A binder for this site on acylphosphatase has to solve a mixed chemical problem. A glycine-rich loop offers mostly backbone, positively charged arginines flank it, and aromatic and aliphatic side chains lie alongside. One small surface must therefore combine hydrogen bonding, charge matching and packing.

Target sequence: MDRAVRIIIHGRVQGVGFRYHARLKGRELKLRGYVRNLPDGSVEVVVRGPQIRIDAFLVFCRRGSPVARVERVEVRELRPGEADGLQGFEIRH

Starting minibinder, 92 residues: MAKKRAEVNMEIYSKKGARRVVRALRKLAKKIPGARLEKPFRDPINPDLSNIHIPLEAKNSRALRRDIRAAKRAVKKADPKVKDISHRLLKR

Here is the predicted structure of the unmutated complex.
Amino acid sequence: MDRAVRIIIHGRVQGVGFRYHARLKGRELKLRGYVRNLPDGSVEVVVRGPQIRIDAFLVFCRRGSPVARVERVEVRELRPGEADGLQGFEIRH
Amino acid sequence: MAKKRAEVNMEIYSKKGARRVVRALRKLAKKIPGARLEKPFRDPINPDLSNIHIPLEAKNSRALRRDIRAAKRAVKKADPKVKDISHRLLKR
Repeated sequence: MDRAVRIIIHGRVQGVGFRYHARLKGRELKLRGYVRNLPDGSVEVVVRGPQIRIDAFLVFCRRGSPVARVERVEVRELRPGEADGLQGFEIRH
Repeated sequence: MAKKRAEVNMEIYSKKGARRVVRALRKLAKKIPGARLEKPFRDPINPDLSNIHIPLEAKNSRALRRDIRAAKRAVKKADPKVKDISHRLLKR
């Protein structure tokens, strides 16, 4: 059964290749979703798929890209419909 | 009183663009006493992706925001196609 979560990553997480590496990881795990930068300096991921693969993605989020410094990761389970229409795993600008 | 700090961060997906941006930011850092350009980091997976960071420190928020704007303008002039430039205000 697929789950969907919204993840907010705080820290030095923009301008560090986070979205590039998140896209690689999301696609490696065959997750659907997107990653984008938020105006407050954080990064948002919306991701859908099996819980075991989402958990693996969260491990990546806590580490971040090579030069990222992740300070906090917030996770909220999404309601049905909030993650509809996701195809593949893409960077949004 | 206490100085204000920020960092301007960018992702440049072009070796040529990254070289131009670094040159522009080194020039800017000579004009802004509180600016310190960090060594650019080339992504180990995508060799065309450079991560560039320039911490800023200023005497007050107004000066800091002027320096942030100046840094962003210099980057956009050096690489007009840049889409991934941001800043983060730092806590003490």

All structures here are computed, and every verdict reflects a predicted interface, not a measured affinity.

At the start, the binder's first two strands face the target's G15–G17 loop, and the binder loop between them lies against target Y20, H21, P66 and V67. Its third strand reaches target G11, Q14 and E71. Each variant is compared with the parent, the best design so far.

## Variant 1: strand 1

E7Y with N9K ranks far worse. In the parent, binder E7 forms a salt bridge with target R12, and N9 rests on target G15. The variant has no reliable pose to inspect, but removing an acid and adding a lysine near an arginine plausibly creates a charge mismatch.

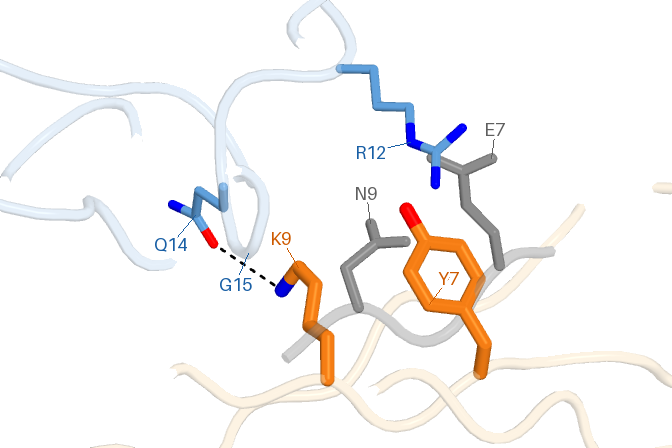
N9K and E7Y near target R12, Q14 and G15, with old side chains in gray, new ones in orange and target residues in blue. In every panel, a dashed line is a polar contact in that particular model; the discussion ignores those that don't recur across predictions.

## Variant 2: positions 9 and 11

Predicted binding is far weaker with N9Q and E11H. The parent's E11 hydrogen-bonds to the backbone of target G15, V16 and G17 and pairs with target R19. Histidine probably cannot reproduce that carboxylate grip, though the placement is too uncertain to show this and N9Q may contribute.

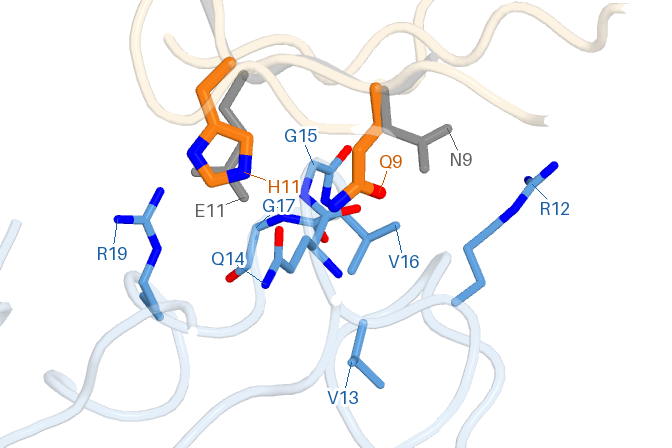
E11H and N9Q, laid onto the parent's pose, beside target R12 through G17 and R19.

## Variant 3: strands 2 and 3

I52E plus R88S gives a poorer predicted binder. Binder R88 packs on target G11 and forms a salt bridge with target E71, whereas serine only grazes G11. Binder position 52 loses its faint touch on target G15, and E11 loses its hydrogen bond to that glycine. Lost reach at position 88 is one plausible cause.

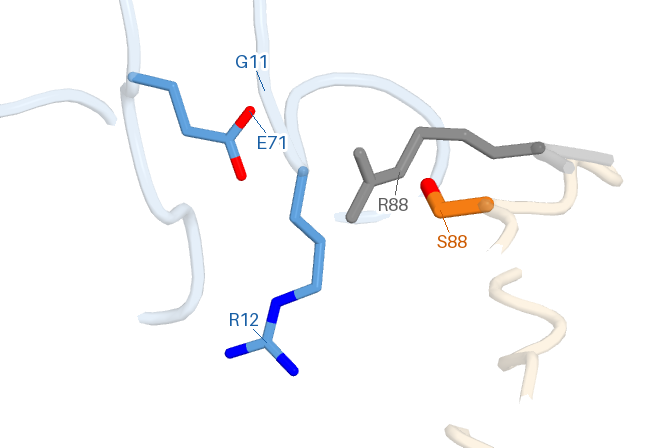
R88S with target G11, R12 and E71.

## Variant 4: the loop and strand 2

I45V and H53N together rank far better, and this variant becomes the parent. Both side chains make less contact: V45 keeps target H21 but leaves Y20, while N53 keeps target R12 but gives up V16 and a hydrogen bond to G15. The gains come elsewhere, as binder M10 forms a backbone-to-backbone hydrogen bond with target G15 and N9 packs on V16. Smaller residues may let strand 1 settle closer.

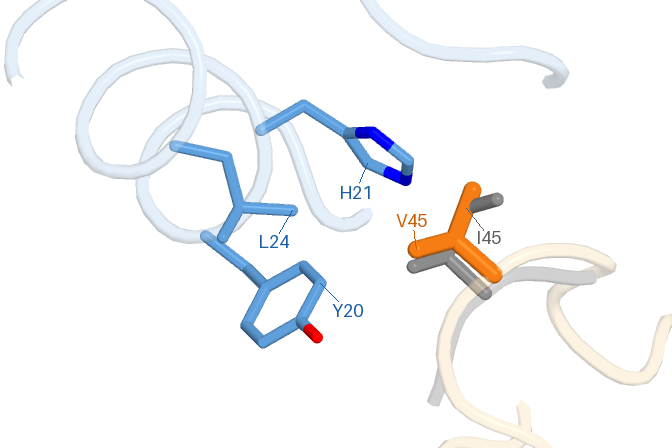
I45V with target Y20, H21 and L24.

## Variant 5: positions 7 and 46

With E7R and N46H, the design is predicted to bind far more weakly. Binder H46 packs on target Y20 just as asparagine does, while R7 brings a positive charge close to target R12. The binder's new M10 backbone bond disappears, as does packing of N9 and E11 on target V16. The loosened hold on the target loop may explain the result.

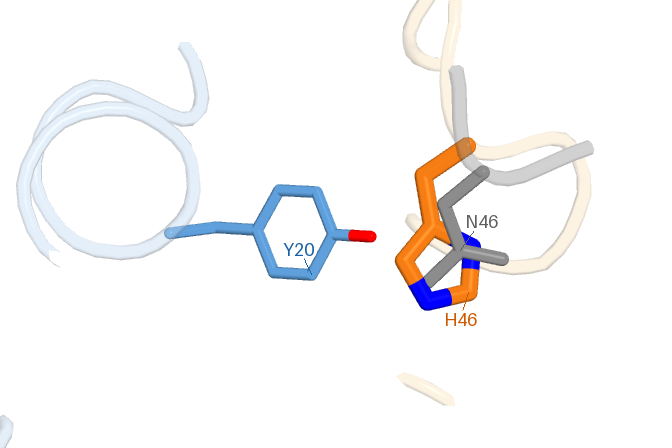
N46H beside target Y20.

## Variant 6: positions 46 and 88

N46H paired with R88Y ranks better, and both edits carry forward. Binder H46 still lies on target Y20. Y88 retains packing on target G11 and R12, trades the E71 salt bridge for a hydrogen bond and packing, and removes a positive charge from beside target R69. Binder E7 now pairs with R69, although E11 loses its salt bridge to R19. Relieved repulsion is a reasonable explanation, but Y88 is not tested alone.

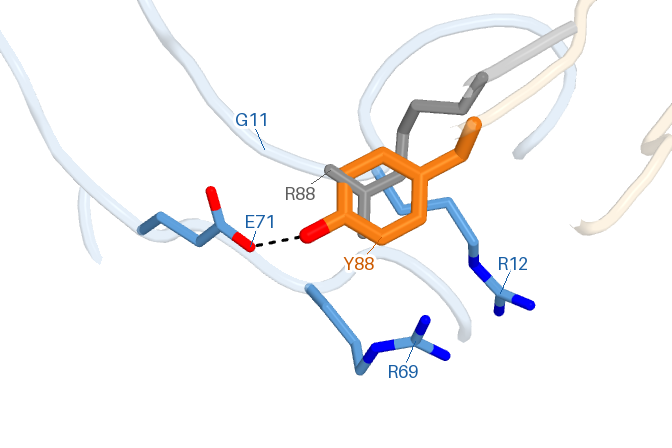
R88Y among target G11, R12, R69 and E71.

## Variant 7: positions 43 and 88

D43S with Y88K is expected to be a far weaker binder. These edits remove the aspartate that hydrogen-bonds to target H21 and swap the tyrosine for a positive charge near target R12 and R69. Either could hurt, and no dependable pose emerges to distinguish them.

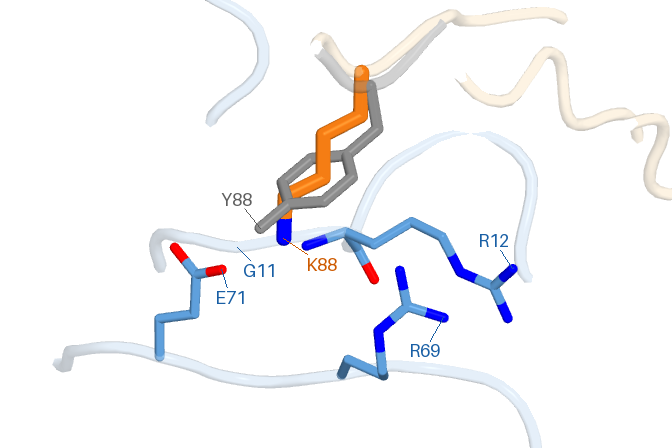
Y88K, laid onto the parent's pose, with target G11, R12, R69 and E71.

## Variant 8: positions 9 and 51

The combination of N9S and N51Y ranks worse. Binder S9 hydrogen-bonds to target R12 and touches G15, but loses asparagine's bond to the Q14 backbone and its packing on V16. Y51 adds contact with target G17 while keeping V16 and V67. Binder E11 loses its hydrogen bond to G15, suggesting that the extra packing does not compensate for disturbed backbone recognition.

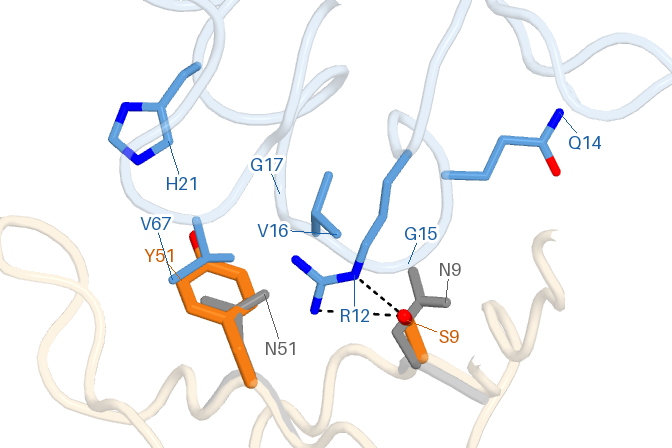
N51Y and N9S with target R12, Q14 through G17, H21 and V67.

## Variant 9: positions 9 and 11

N9H and E11D make predicted binding far weaker. Binder D11 keeps the negative charge and bonds to the target backbone at V16 and G17, but misses G15. H9 loses the bond to target Q14, and binder M10 loses its backbone bond too. Aspartate, one methylene shorter than glutamate, may be unable to engage the whole loop.

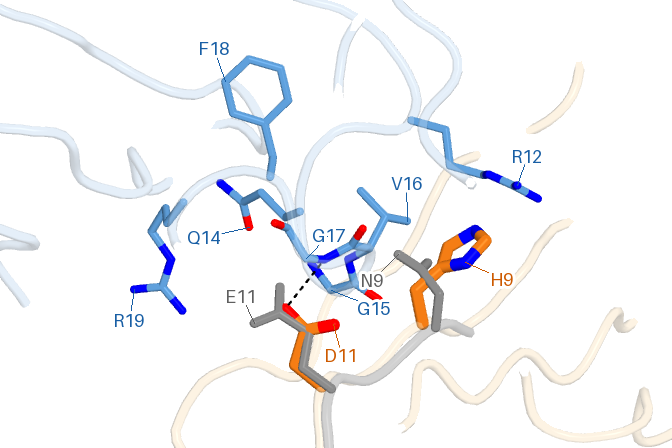
E11D and N9H along target R12 and Q14 through R19.

## Variant 10: positions 41 and 43

F41M with D43E ranks far worse. Binder M41 still packs on target P66 and V67, and E43 still hydrogen-bonds to target H21, though without aspartate's packing. Farther away, binder N9 and E11 lose hydrogen bonds to the Q14 and G15 backbone. Salt bridges gained with target R12 and R19 apparently do not offset these losses.

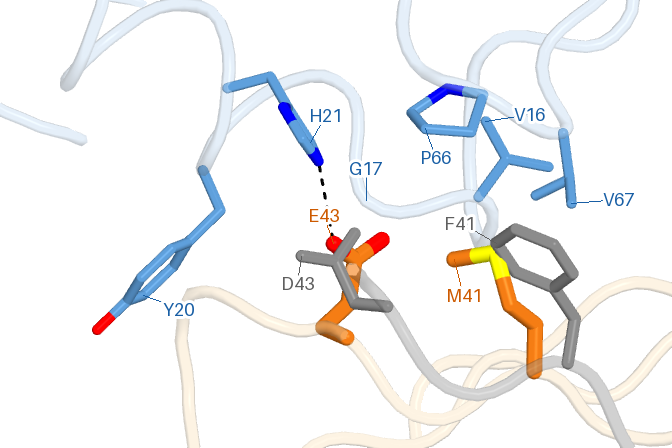
D43E and F41M with target V16, G17, Y20, H21, P66 and V67.

## Variant 11: positions 9 and 11

A far poorer predicted binder results from N9Q and E11D. Binder D11 again misses the hydrogen bond to target G15, although it gains a salt bridge with R19. Q9 contacts only G15, and the binder's M10 backbone bond is lost. Charge alone seems insufficient at position 11, with the caveat that position 9 also changes.

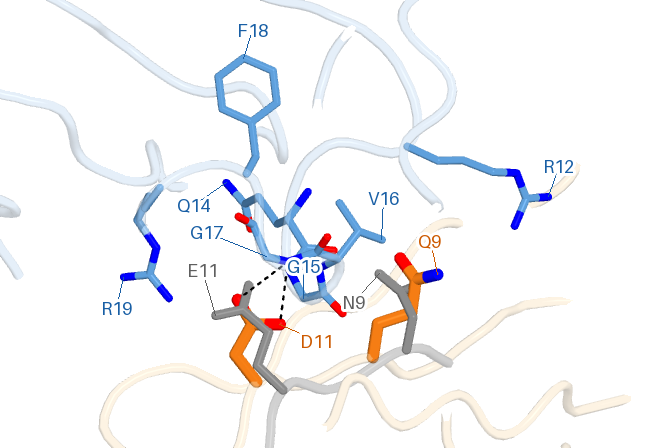
E11D and N9Q beside target R12 and Q14 through R19.

## Variant 12: positions 9 and 45

N9Q combined with V45H ranks far worse. Here binder Q9 preserves asparagine's contacts and adds target G15. H45 stays on target H21 and replaces packing on Y20 with a backbone hydrogen bond, while binder P44 leaves target P66. These modest changes do not explain so large a drop.

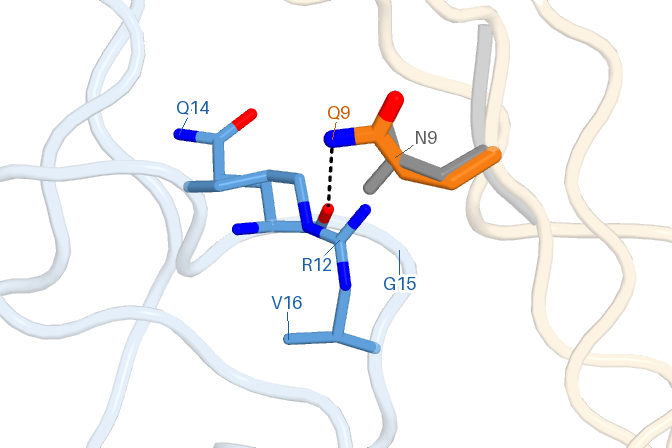
N9Q with target R12, Q14, G15 and V16.

## Variant 13: positions 7 and 89

E7R with L89P is predicted to bind more tightly and becomes the parent. Binder R7 gives up salt bridges with target R12 and R69 and packs on R12 despite their like charges. P89 brushes target P39 and D40, where leucine has no lasting contact. The pose shifts, and binder N9 moves from R12 and V16 to hydrogen-bond with Q14 and the G15 backbone. Proline may favor this seating by constraining strand 3. Since E7R also appears in the far lower-ranked variant 5, its effect may depend on context.

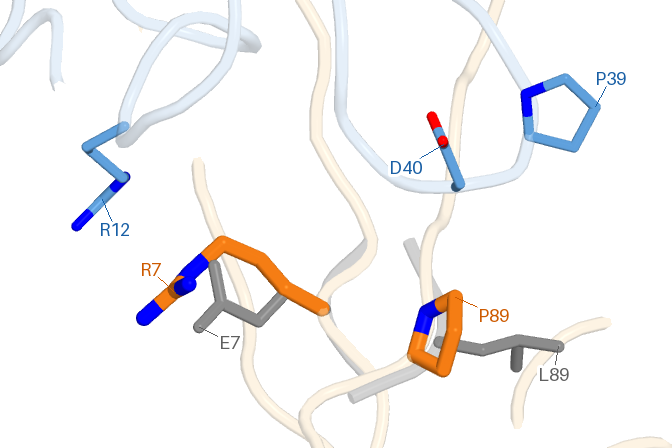
E7R and L89P with target R12, P39 and D40, the old binder laid onto the new pose.

## Variant 14: positions 11 and 13

Introducing E11Y and Y13W makes the design rank far worse, with no trustworthy pose. In the parent, binder Y13 packs on target Y20 and E11 holds the G15–G17 backbone. A bulky, neutral ring is probably a poor substitute for that carboxylate, although tryptophan's size could also matter.

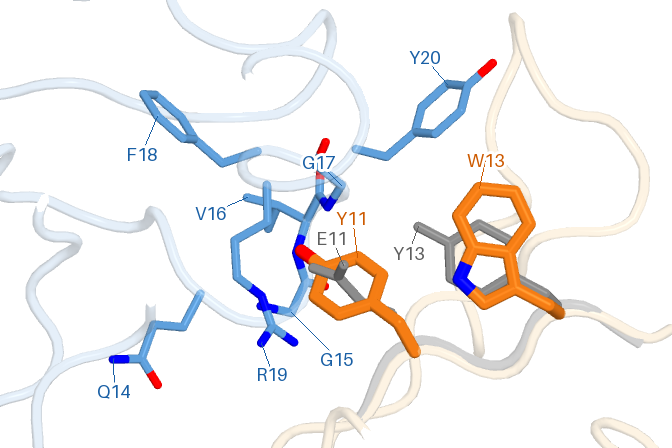
E11Y and Y13W, laid onto the parent's pose, with target Q14 through Y20.

## Variant 15: positions 41 and 92

F41L and R92Y leave predicted binding about the same, so the parent stays. Binder L41 keeps target V67 but loses phenylalanine's contact with V16. Binder position 92 has no persistent contact with either side chain. This hydrophobic patch appears to tolerate a smaller partner.

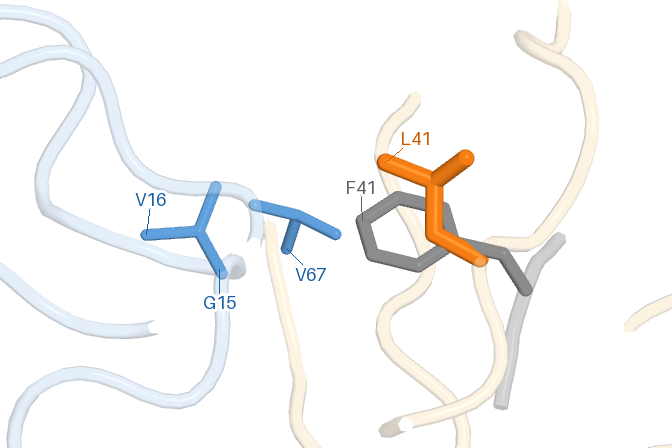
F41L with target G15, V16 and V67.

## Variant 16: positions 11 and 51

Predicted binding is far weaker for E11Q with N51G. Glutamine keeps glutamate's length but lacks its charge. Glycine removes the binder side chain that packs on target G15 and V16 and hydrogen-bonds to the G17 backbone. The complex cannot be placed with confidence, plausibly because both edits undermine contact with the same loop.

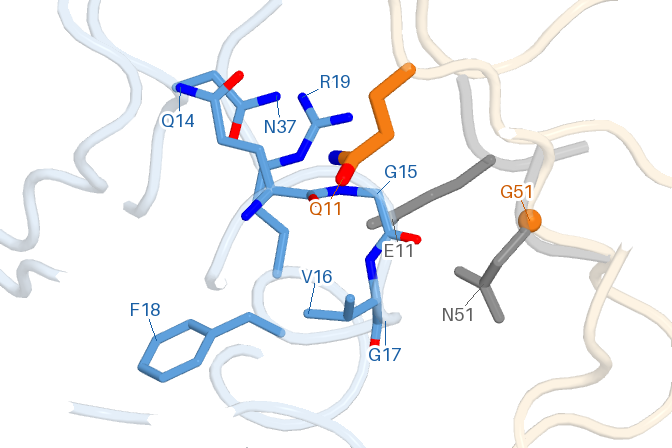
E11Q and N51G, laid onto the parent's pose, with target Q14 through R19 and N37.

## What the target wants

The best design is variant 13, carrying E7R, I45V, N46H, H53N, R88Y and L89P. It ranks far better than the start, and its predicted interface is confident.

Final sequence: MAKKRARVNMEIYSKKGARRVVRALRKLAKKIPGARLEKPFRDPVHPDLSNINIPLEAKNSRALRRDIRAAKRAVKKADPKVKDISHYPLKR

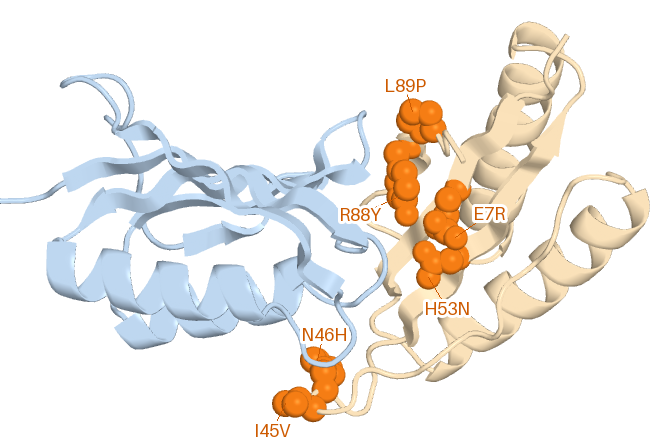
The whole final complex, with the target pale blue, the binder pale orange and side chains that differ from the start as orange spheres.

The predictions favor compact polar groups against the target's G15–G17 backbone. Binder E11 is central, probably because backbone NH groups suit a carboxylate of this reach, and N9, N51 and N53 add hydrogen bonds around it. Every variant replacing E11 or N9 ranks lower, though always with a second edit present.

Around this core, the predictions favor a short acid at binder position 43 for target H21, a small hydrophobe at 45, and phenylalanine or leucine at 41 for target V67. Binder Y13, H46 and L49 cover target Y20, while E38 and D84 pair with target R12 and R19. Strand 3 fares best with tyrosine at 88 and proline at 89, and in the shifted pose Y88 packs on target Q14, D40 and G41.

The predictions argue against shortening, neutralizing or enlarging E11, against bulk at position 9, and against trading backbone hydrogen bonds for extra salt bridges. Positive charge near the target's arginines calls for caution, although R7 shows that one modelled pose can accommodate it.